Interviewer: The target is the putative regulatory protein LEPBI_I0950 from Leptospiraceae: MSSFPVLNVGFSNVVFVSKILTILLADSAGAKRLRTEAKSENRLIDATCGRKTRSVLVLESGHILLSAIRPESLSKRLETGDNHIGEGEEESED

The starting design is an 89-residue minibinder: DKNDNKYVPIKTKNKIFIHLLYYFLELLAKPEIIKSPEELEKAYAEPEDEIYIVMNINKTKRVAKEQLDKGRMSKELYDLFIKELDEAQ

Predicted complex (target, then binder):
Amino acid sequence: MSSFPVLNVGFSNVVFVSKILTILLADSAGAKRLRTEAKSENRLIDATCGRKTRSVLVLESGHILLSAIRPESLSKRLETGDNHIGEGEEESED
Amino acid sequence: DKNDNKYVPIKTKNKIFIHLLYYFLELLAKPEIIKSPEELEKAYAEPEDEIYIVMNINKTKRVAKEQLDKGRMSKELYDLFIKELDEAQ
């Protein structure tokens, strides 16, 4: 199936791949700092639907997007174009 | 290339790269005056041994150049960041 290059970031939320700069593990020091600063400046986009944050996506604009999908799964989706890799991760309790 | 959507995983212990990356990512949204590697180390001296990220290196270089051109990133840190990005490929 060929379409716009979009990445599914969980719960049917999508983002244009062209907007993504970097994906970090949510528990890394840089991700925690970026998340805190983005929240205070209203640049935080929460796509977790209340589930555990696994990835922090830094967009070219400086907006920070939170995803419940692991960075490794997002990486494979980007590499293959298959937005179903790691499907179900966003529903997991951890 | 504007259509370069190649994202690569990077796992690294290189502290100067880690600090430059974090500085660069924060810079995108807010101005911050850090001019030298010494100031960078002081500002980002977090106890993190190794990171894992997924990055589009070519896009990152383009965006970093935009920050330099806007006067938001010093030439010294920009040159160092480009060097580290080249070495990460």

What does the site look like?

Designer: The binder's second strand pairs with a target strand through backbone hydrogen bonds to L21 and I23. Its first helix covers target L24, L34 and V58, near the charged R33 and E37, while its third helix lies by target L21 and E60. All structures here are computed, and each effect comes from comparing predicted interfaces, with nothing measured.

Interviewer: How would you categorise Y to R at position 22 with M to V at position 55?

Designer: As affinity-reducing, in the prediction. Binder residue 22, in the first helix, still rests against target G30, but arginine brings a positive charge near target R33. Strand residue 55 only grazes the target either way. Repulsion is plausible, though neither substitution is isolated.

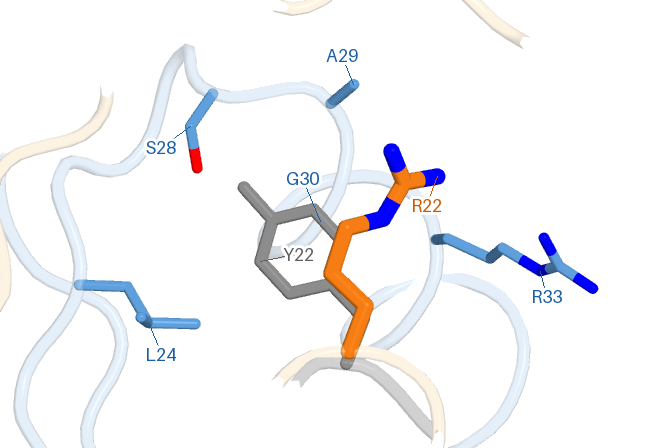
Y to R at position 22 near target G30 and R33, with the old side chain gray, the new one orange and target residues blue. In every panel, a dashed line is a polar contact in that particular model; the discussion ignores those that don't recur across predictions.

Interviewer: Does L to Q at position 25 make the binder less effective?

Designer: Yes, it is predicted to bind less well. This first-helix leucine sits among target T22, L24, L34 and V58. Glutamine hydrogen-bonds to T22 but loses L24, and that bond probably cannot pay for putting a polar amide in a greasy patch.

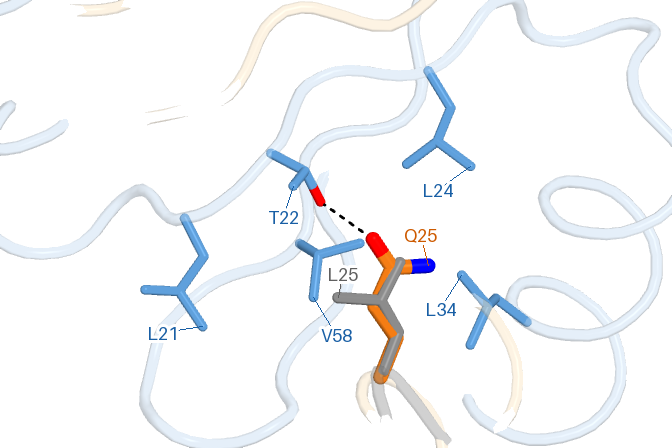
L to Q at position 25, among target T22, L24, L34 and V58.

Interviewer: Does T to L at position 60 sacrifice binding strength?

Designer: No, predicted strength is preserved. In the third helix, threonine only brushes target L21, whereas leucine settles against L21 and T22. Meanwhile binder L25 loses target T22 and L24, so the changes may cancel.

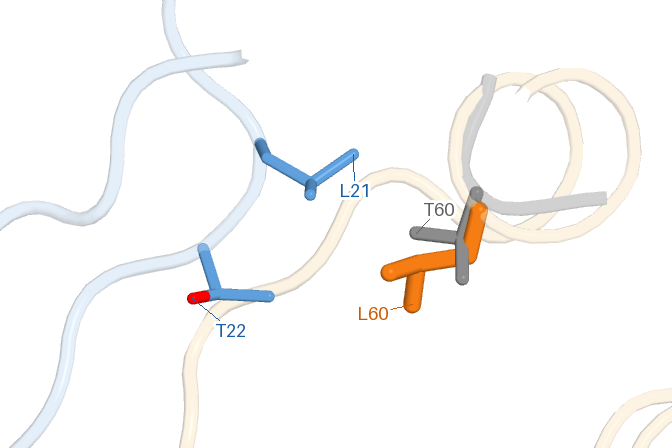
T to L at position 60, beside target L21 and T22.

Interviewer: Which way does E to V at position 48, with T to I at position 60, push binding?

Designer: Downward, in the model. Binder E48, in a loop, lies against target S28 and A29 and hydrogen-bonds to the A29 backbone. Valine cannot make that bond and loses touch. Isoleucine reaches target T22. I suspect the lost loop contact, but the pair cannot be separated.

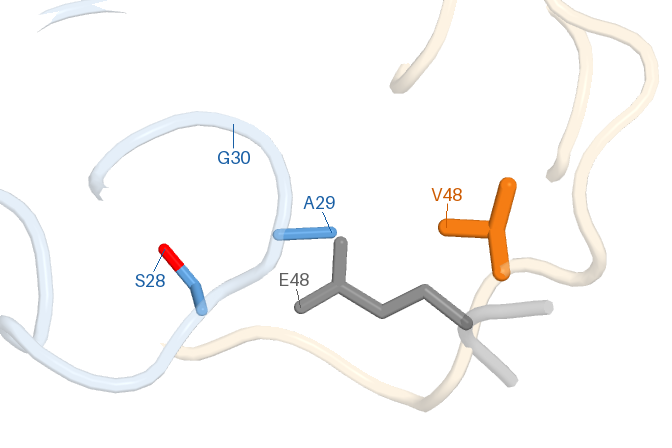
E to V at position 48, with target S28, A29 and G30.

Interviewer: Could E to D at position 46 weaken the interaction?

Designer: Unlikely; predicted binding stays similar. This loop position keeps its charge and has no lasting target contact with either residue.

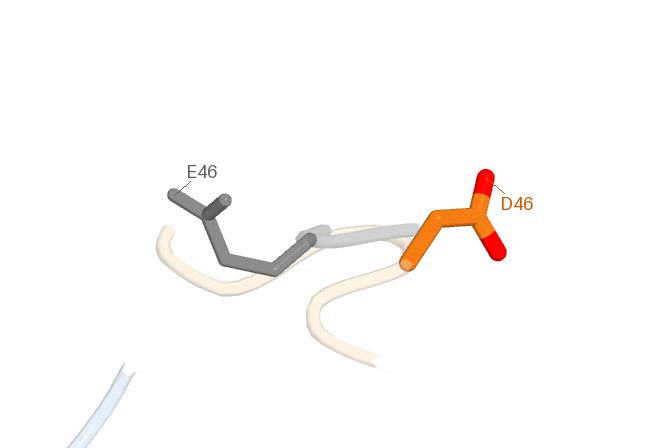
E to D at position 46, with the old binder laid onto the new pose and no target residue close enough to draw.

Interviewer: Does the binder gain or lose affinity with Y to A at position 7, Y to L at position 22 and E to Y at position 26?

Designer: It loses predicted affinity. Binder Y7 reaches from a loop to target V17, I20 and L78, which alanine largely gives up. Leucine hardly meets target G30, and tyrosine at 26 contacts G30, R33 and L34 but forfeits the salt bridge to R33. Any of these losses could matter.

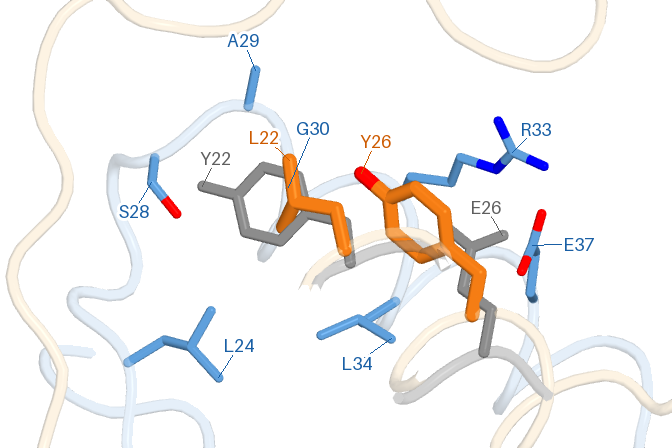
E to Y at position 26 and Y to L at position 22, near target G30, R33 and L34.

Interviewer: Where would you class Y to I at position 52?

Designer: It is predicted to reduce affinity. From the binder's second strand, tyrosine spans target L25, P71 and E72. Isoleucine only skims L25, suggesting that hydrophobicity is not enough without the ring's reach.

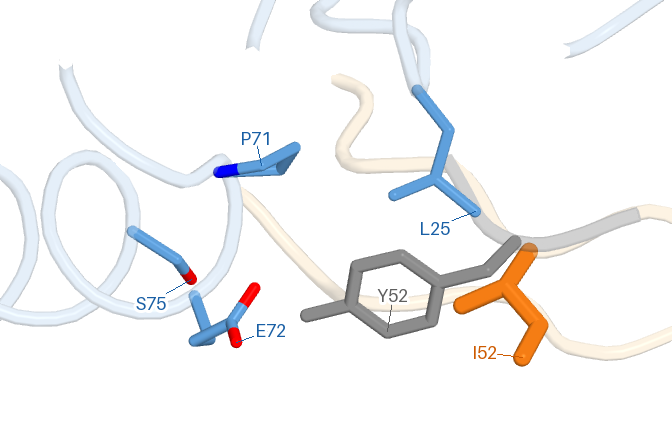
Y to I at position 52, facing target L25, P71 and E72.

Interviewer: Is the binder less effective with Y to D at position 52?

Designer: Yes, far less in the prediction. Aspartate keeps none of the tyrosine's contacts, and binder L25 also slips from target T22 and L24. A short, charged side chain seems poorly suited to a mostly nonpolar surface bordered by the acidic target E72.

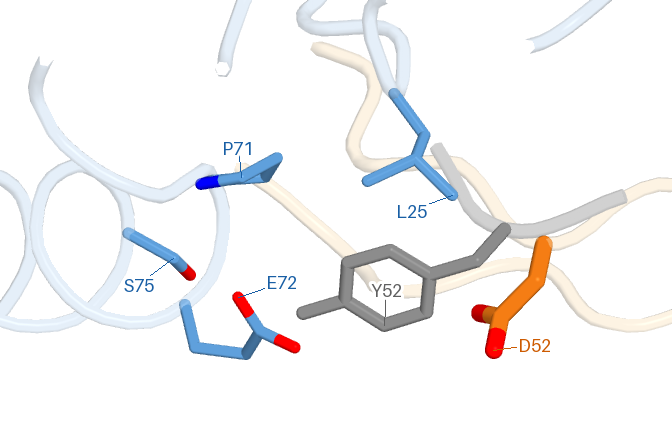
Y to D at position 52, with target L25, P71 and E72.

Interviewer: Do A to P at position 43 and E to S at position 48 cost binding strength?

Designer: Yes, a great deal of predicted strength. Serine loses the glutamate's hold on target S28 and A29. Proline removes a faint contact with target R33 and may disturb the binder's second helix, so both substitutions are suspects.

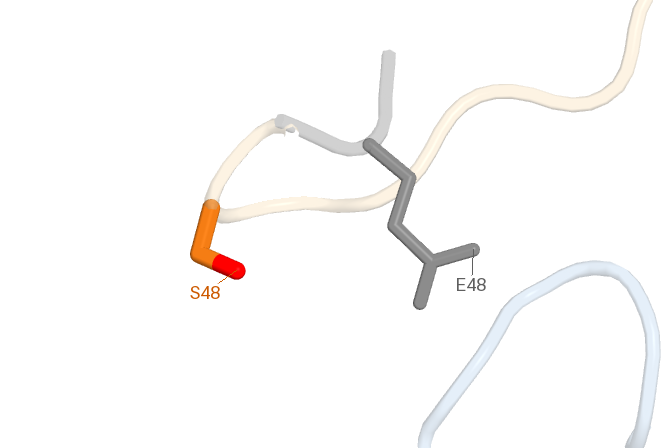
E to S at position 48, with the old binder laid onto the new pose and no target residue close enough to draw.

Interviewer: In which direction does T to A at position 60 move binding?

Designer: Upward, by prediction, and this becomes the best design so far. Alanine, like threonine, only grazes target L21, but binder M55 now meets target T22. Alanine may favor the helix or let its neighbors settle. Since leucine is tolerated here, size alone is no explanation.

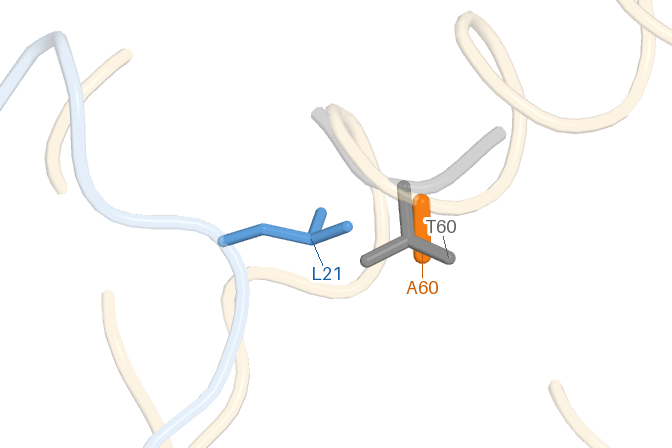
T to A at position 60, beside target L21.

Interviewer: Could D to P at position 49, with A to T at position 60, weaken the interaction?

Designer: Yes, the model suggests it does. Loop residue 49 has no stable target contact in either form. With threonine back, binder M55 loses target T22, which fits the previous design, though proline may contribute. Alanine stays.

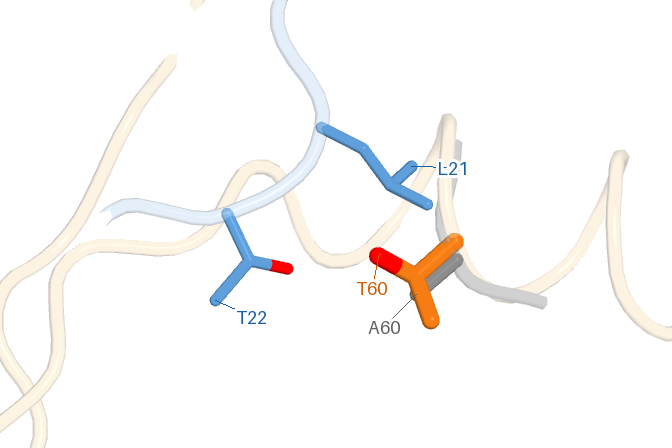
A to T at position 60, near target L21 and T22.

Interviewer: Is affinity gained or lost with Y to F at position 7, I to L at position 51 and N to D at position 56?

Designer: Neither; predicted affinity is conserved. Phenylalanine drops the hydrogen bonds to the backbone of target V17 and I20, yet still covers them and L78. Leucine just brushes target S28. Residue 56 keeps its bond to target L21, which needs only backbone atoms. None is carried forward.

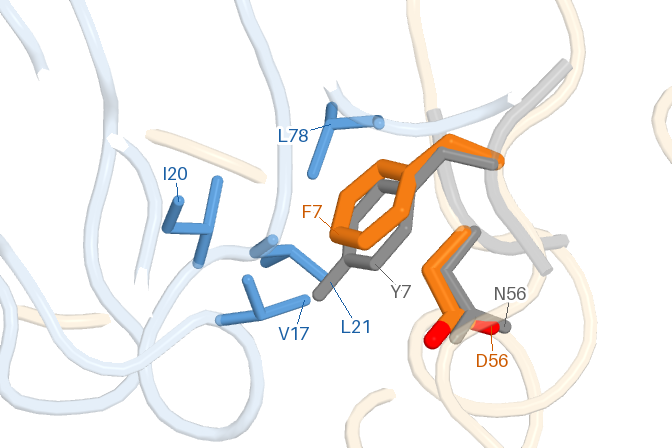
Y to F at position 7 and N to D at position 56, with target V17, I20, L21 and L78.

Interviewer: How do you categorise Y to H at position 44, E to D at position 48 and Y to R at position 52?

Designer: As strongly affinity-reducing, in the model. Histidine retains little of the tyrosine's contact with target R33. Arginine keeps target L25 but loses P71 and E72, and binder V54 loses its packing against target I23 and S75. Aspartate preserves the loop contacts, which points toward the missing tyrosines without proving it.

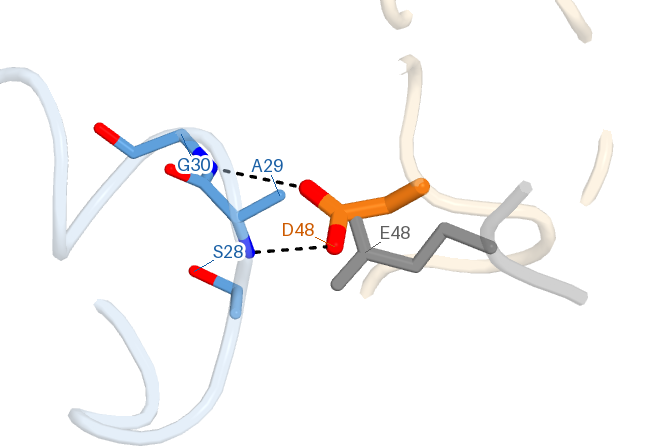
E to D at position 48, beside target S28, A29 and G30.

Interviewer: Do Y to H at position 7 and L to P at position 25 leave the binder less effective?

Designer: Yes, far less effective by prediction. The model cannot place the binder reliably, so there are no new contacts to read. Proline may break the first helix where it meets the hydrophobic patch, and histidine is more polar than the ring it replaces.

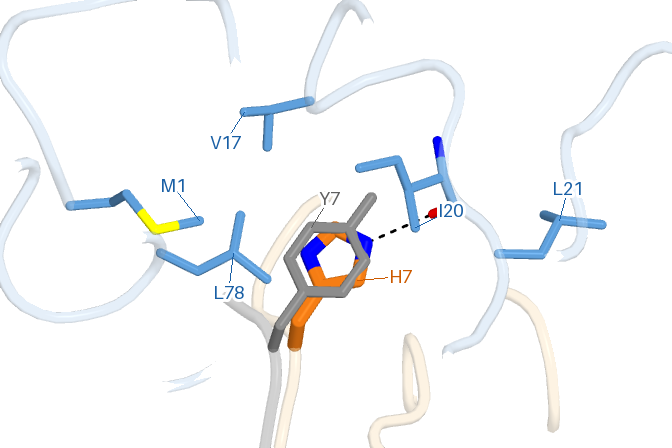
Y to H at position 7, with target V17, I20 and L78.

Interviewer: Is strength sacrificed by Y to F at position 7, I to F at position 53 and V to L at position 63?

Designer: No, predicted strength improves, and all three enter the best design so far. F7 keeps the ring contacts, and strand residue 53 holds target L24 but loses T22. In the third helix, leucine reaches target L21 and E60, where valine only grazed E60. That fuller packing may help, but no substitution is isolated.

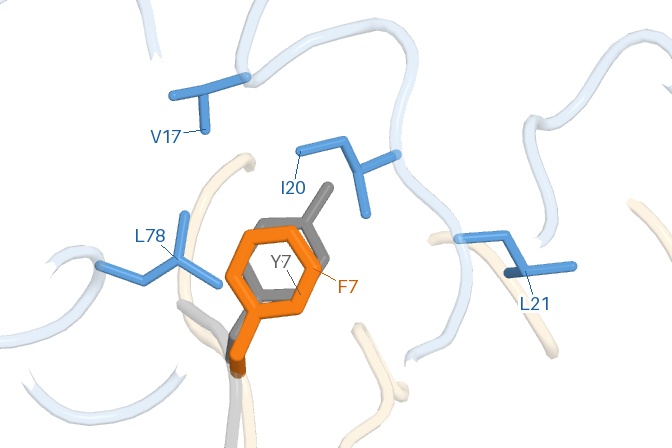
Y to F at position 7, against target V17, I20 and L78.

Interviewer: Where do H to R at position 19 and E to K at position 32 push binding?

Designer: Upward, in the prediction, and both join the best design so far. Residue 19, in the first helix, makes no persistent target contact before or after. At loop position 32, glutamate only brushed target R33, while lysine forms a salt bridge with target E37 despite R33's nearby positive charge. That bridge is a possible cause, though arginine could act indirectly.

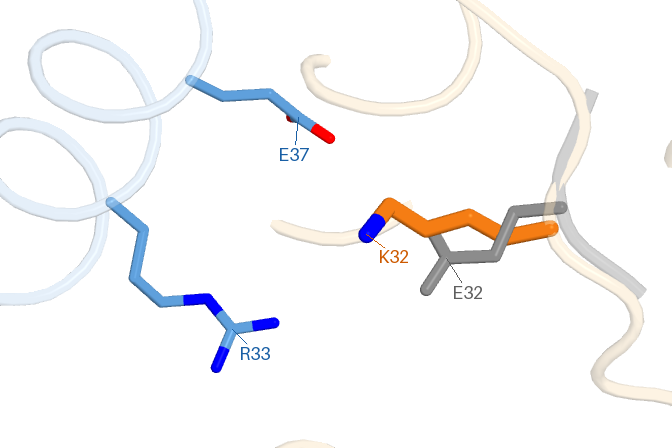
E to K at position 32, near target R33 and E37.

Interviewer: Might R to Q at position 62 weaken the interaction?

Designer: Probably not; modelled binding is similar. Glutamine gives up the third helix's arginine bridge to target E60, and binder K32 loses its bridge to target E37 too. Neither looks essential, which cautions against crediting K32 too firmly. Arginine stays.

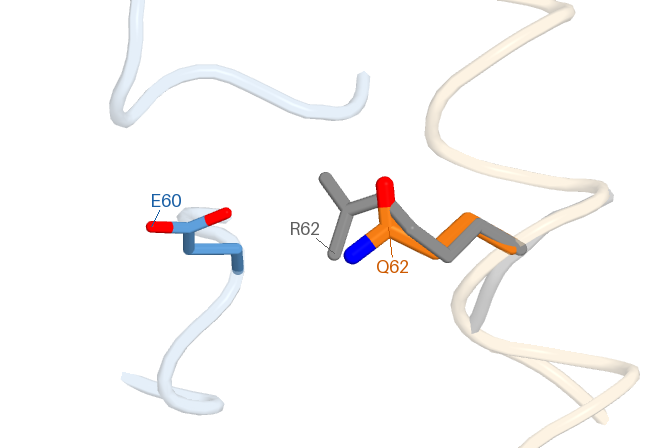
R to Q at position 62, with target E60.

Interviewer: Does V to Y at position 54 gain or lose affinity?

Designer: Neither, as computed. Tyrosine keeps the backbone bond to target I23 and extends to target P71 and E72. However, binder F7 loses target V17 and binder L25 loses target L24, perhaps offsetting the gain. Valine is retained.

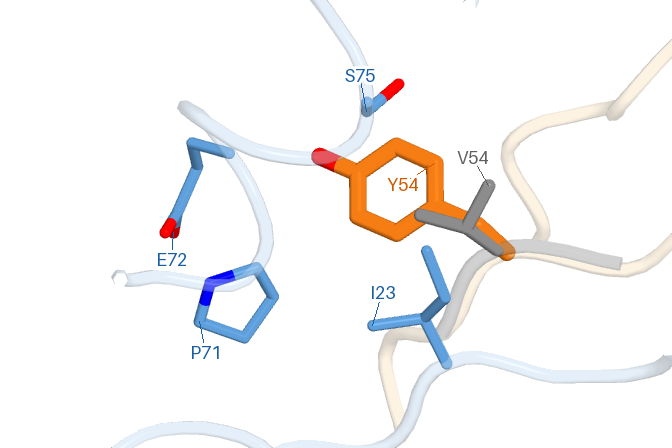
V to Y at position 54, with target I23, P71, E72 and S75.

Interviewer: What category fits K to E at position 30?

Designer: Affinity-neutral, in the prediction. This loop lysine bridges to target E41, and glutamate puts a like charge there instead. The contacts don't explain the tolerance, though water may screen the charges. Lysine stays.

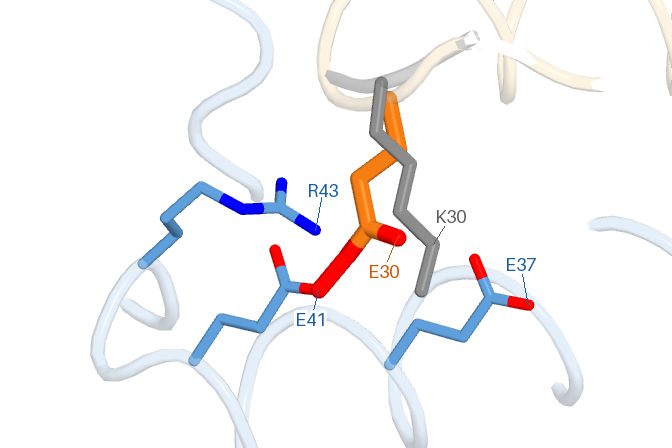
K to E at position 30, near target E37, E41 and R43.

Interviewer: Which design is best overall?

Designer: The one carrying F7, R19, K32, F53, A60 and L63. It is predicted to bind far better than the start, with a confidently modelled interface: DKNDNKFVPIKTKNKIFIRLLYYFLELLAKPKIIKSPEELEKAYAEPEDEIYFVMNINKAKRLAKEQLDKGRMSKELYDLFIKELDEAQ

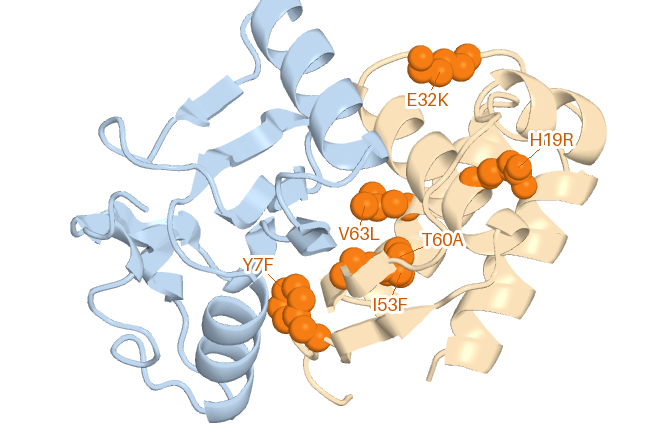
The final complex, with the target pale blue, the binder pale orange and side chains that differ from the start as orange spheres.

Interviewer: What does this target want from a binder?

Designer: The predictions favor backbone pairing from binder positions 54 and 56 to target I23 and L21, surrounded by nonpolar contacts. The clearest preferences are leucine at binder position 25, for target L24, L34 and V58, and tyrosine at 52, for target L25, P71 and E72. Alanine is favored at 60.

Combined substitutions suggest, less firmly, an aromatic ring at 7, an acidic residue at 48 for the target A29 backbone, and larger hydrophobic residues at 53 and 63. The salt bridges from binder positions 30 and 62 look dispensable. The predictions argue against a polar residue at 25, a shorter or charged one at 52 and, tentatively, proline in the helices that meet the target.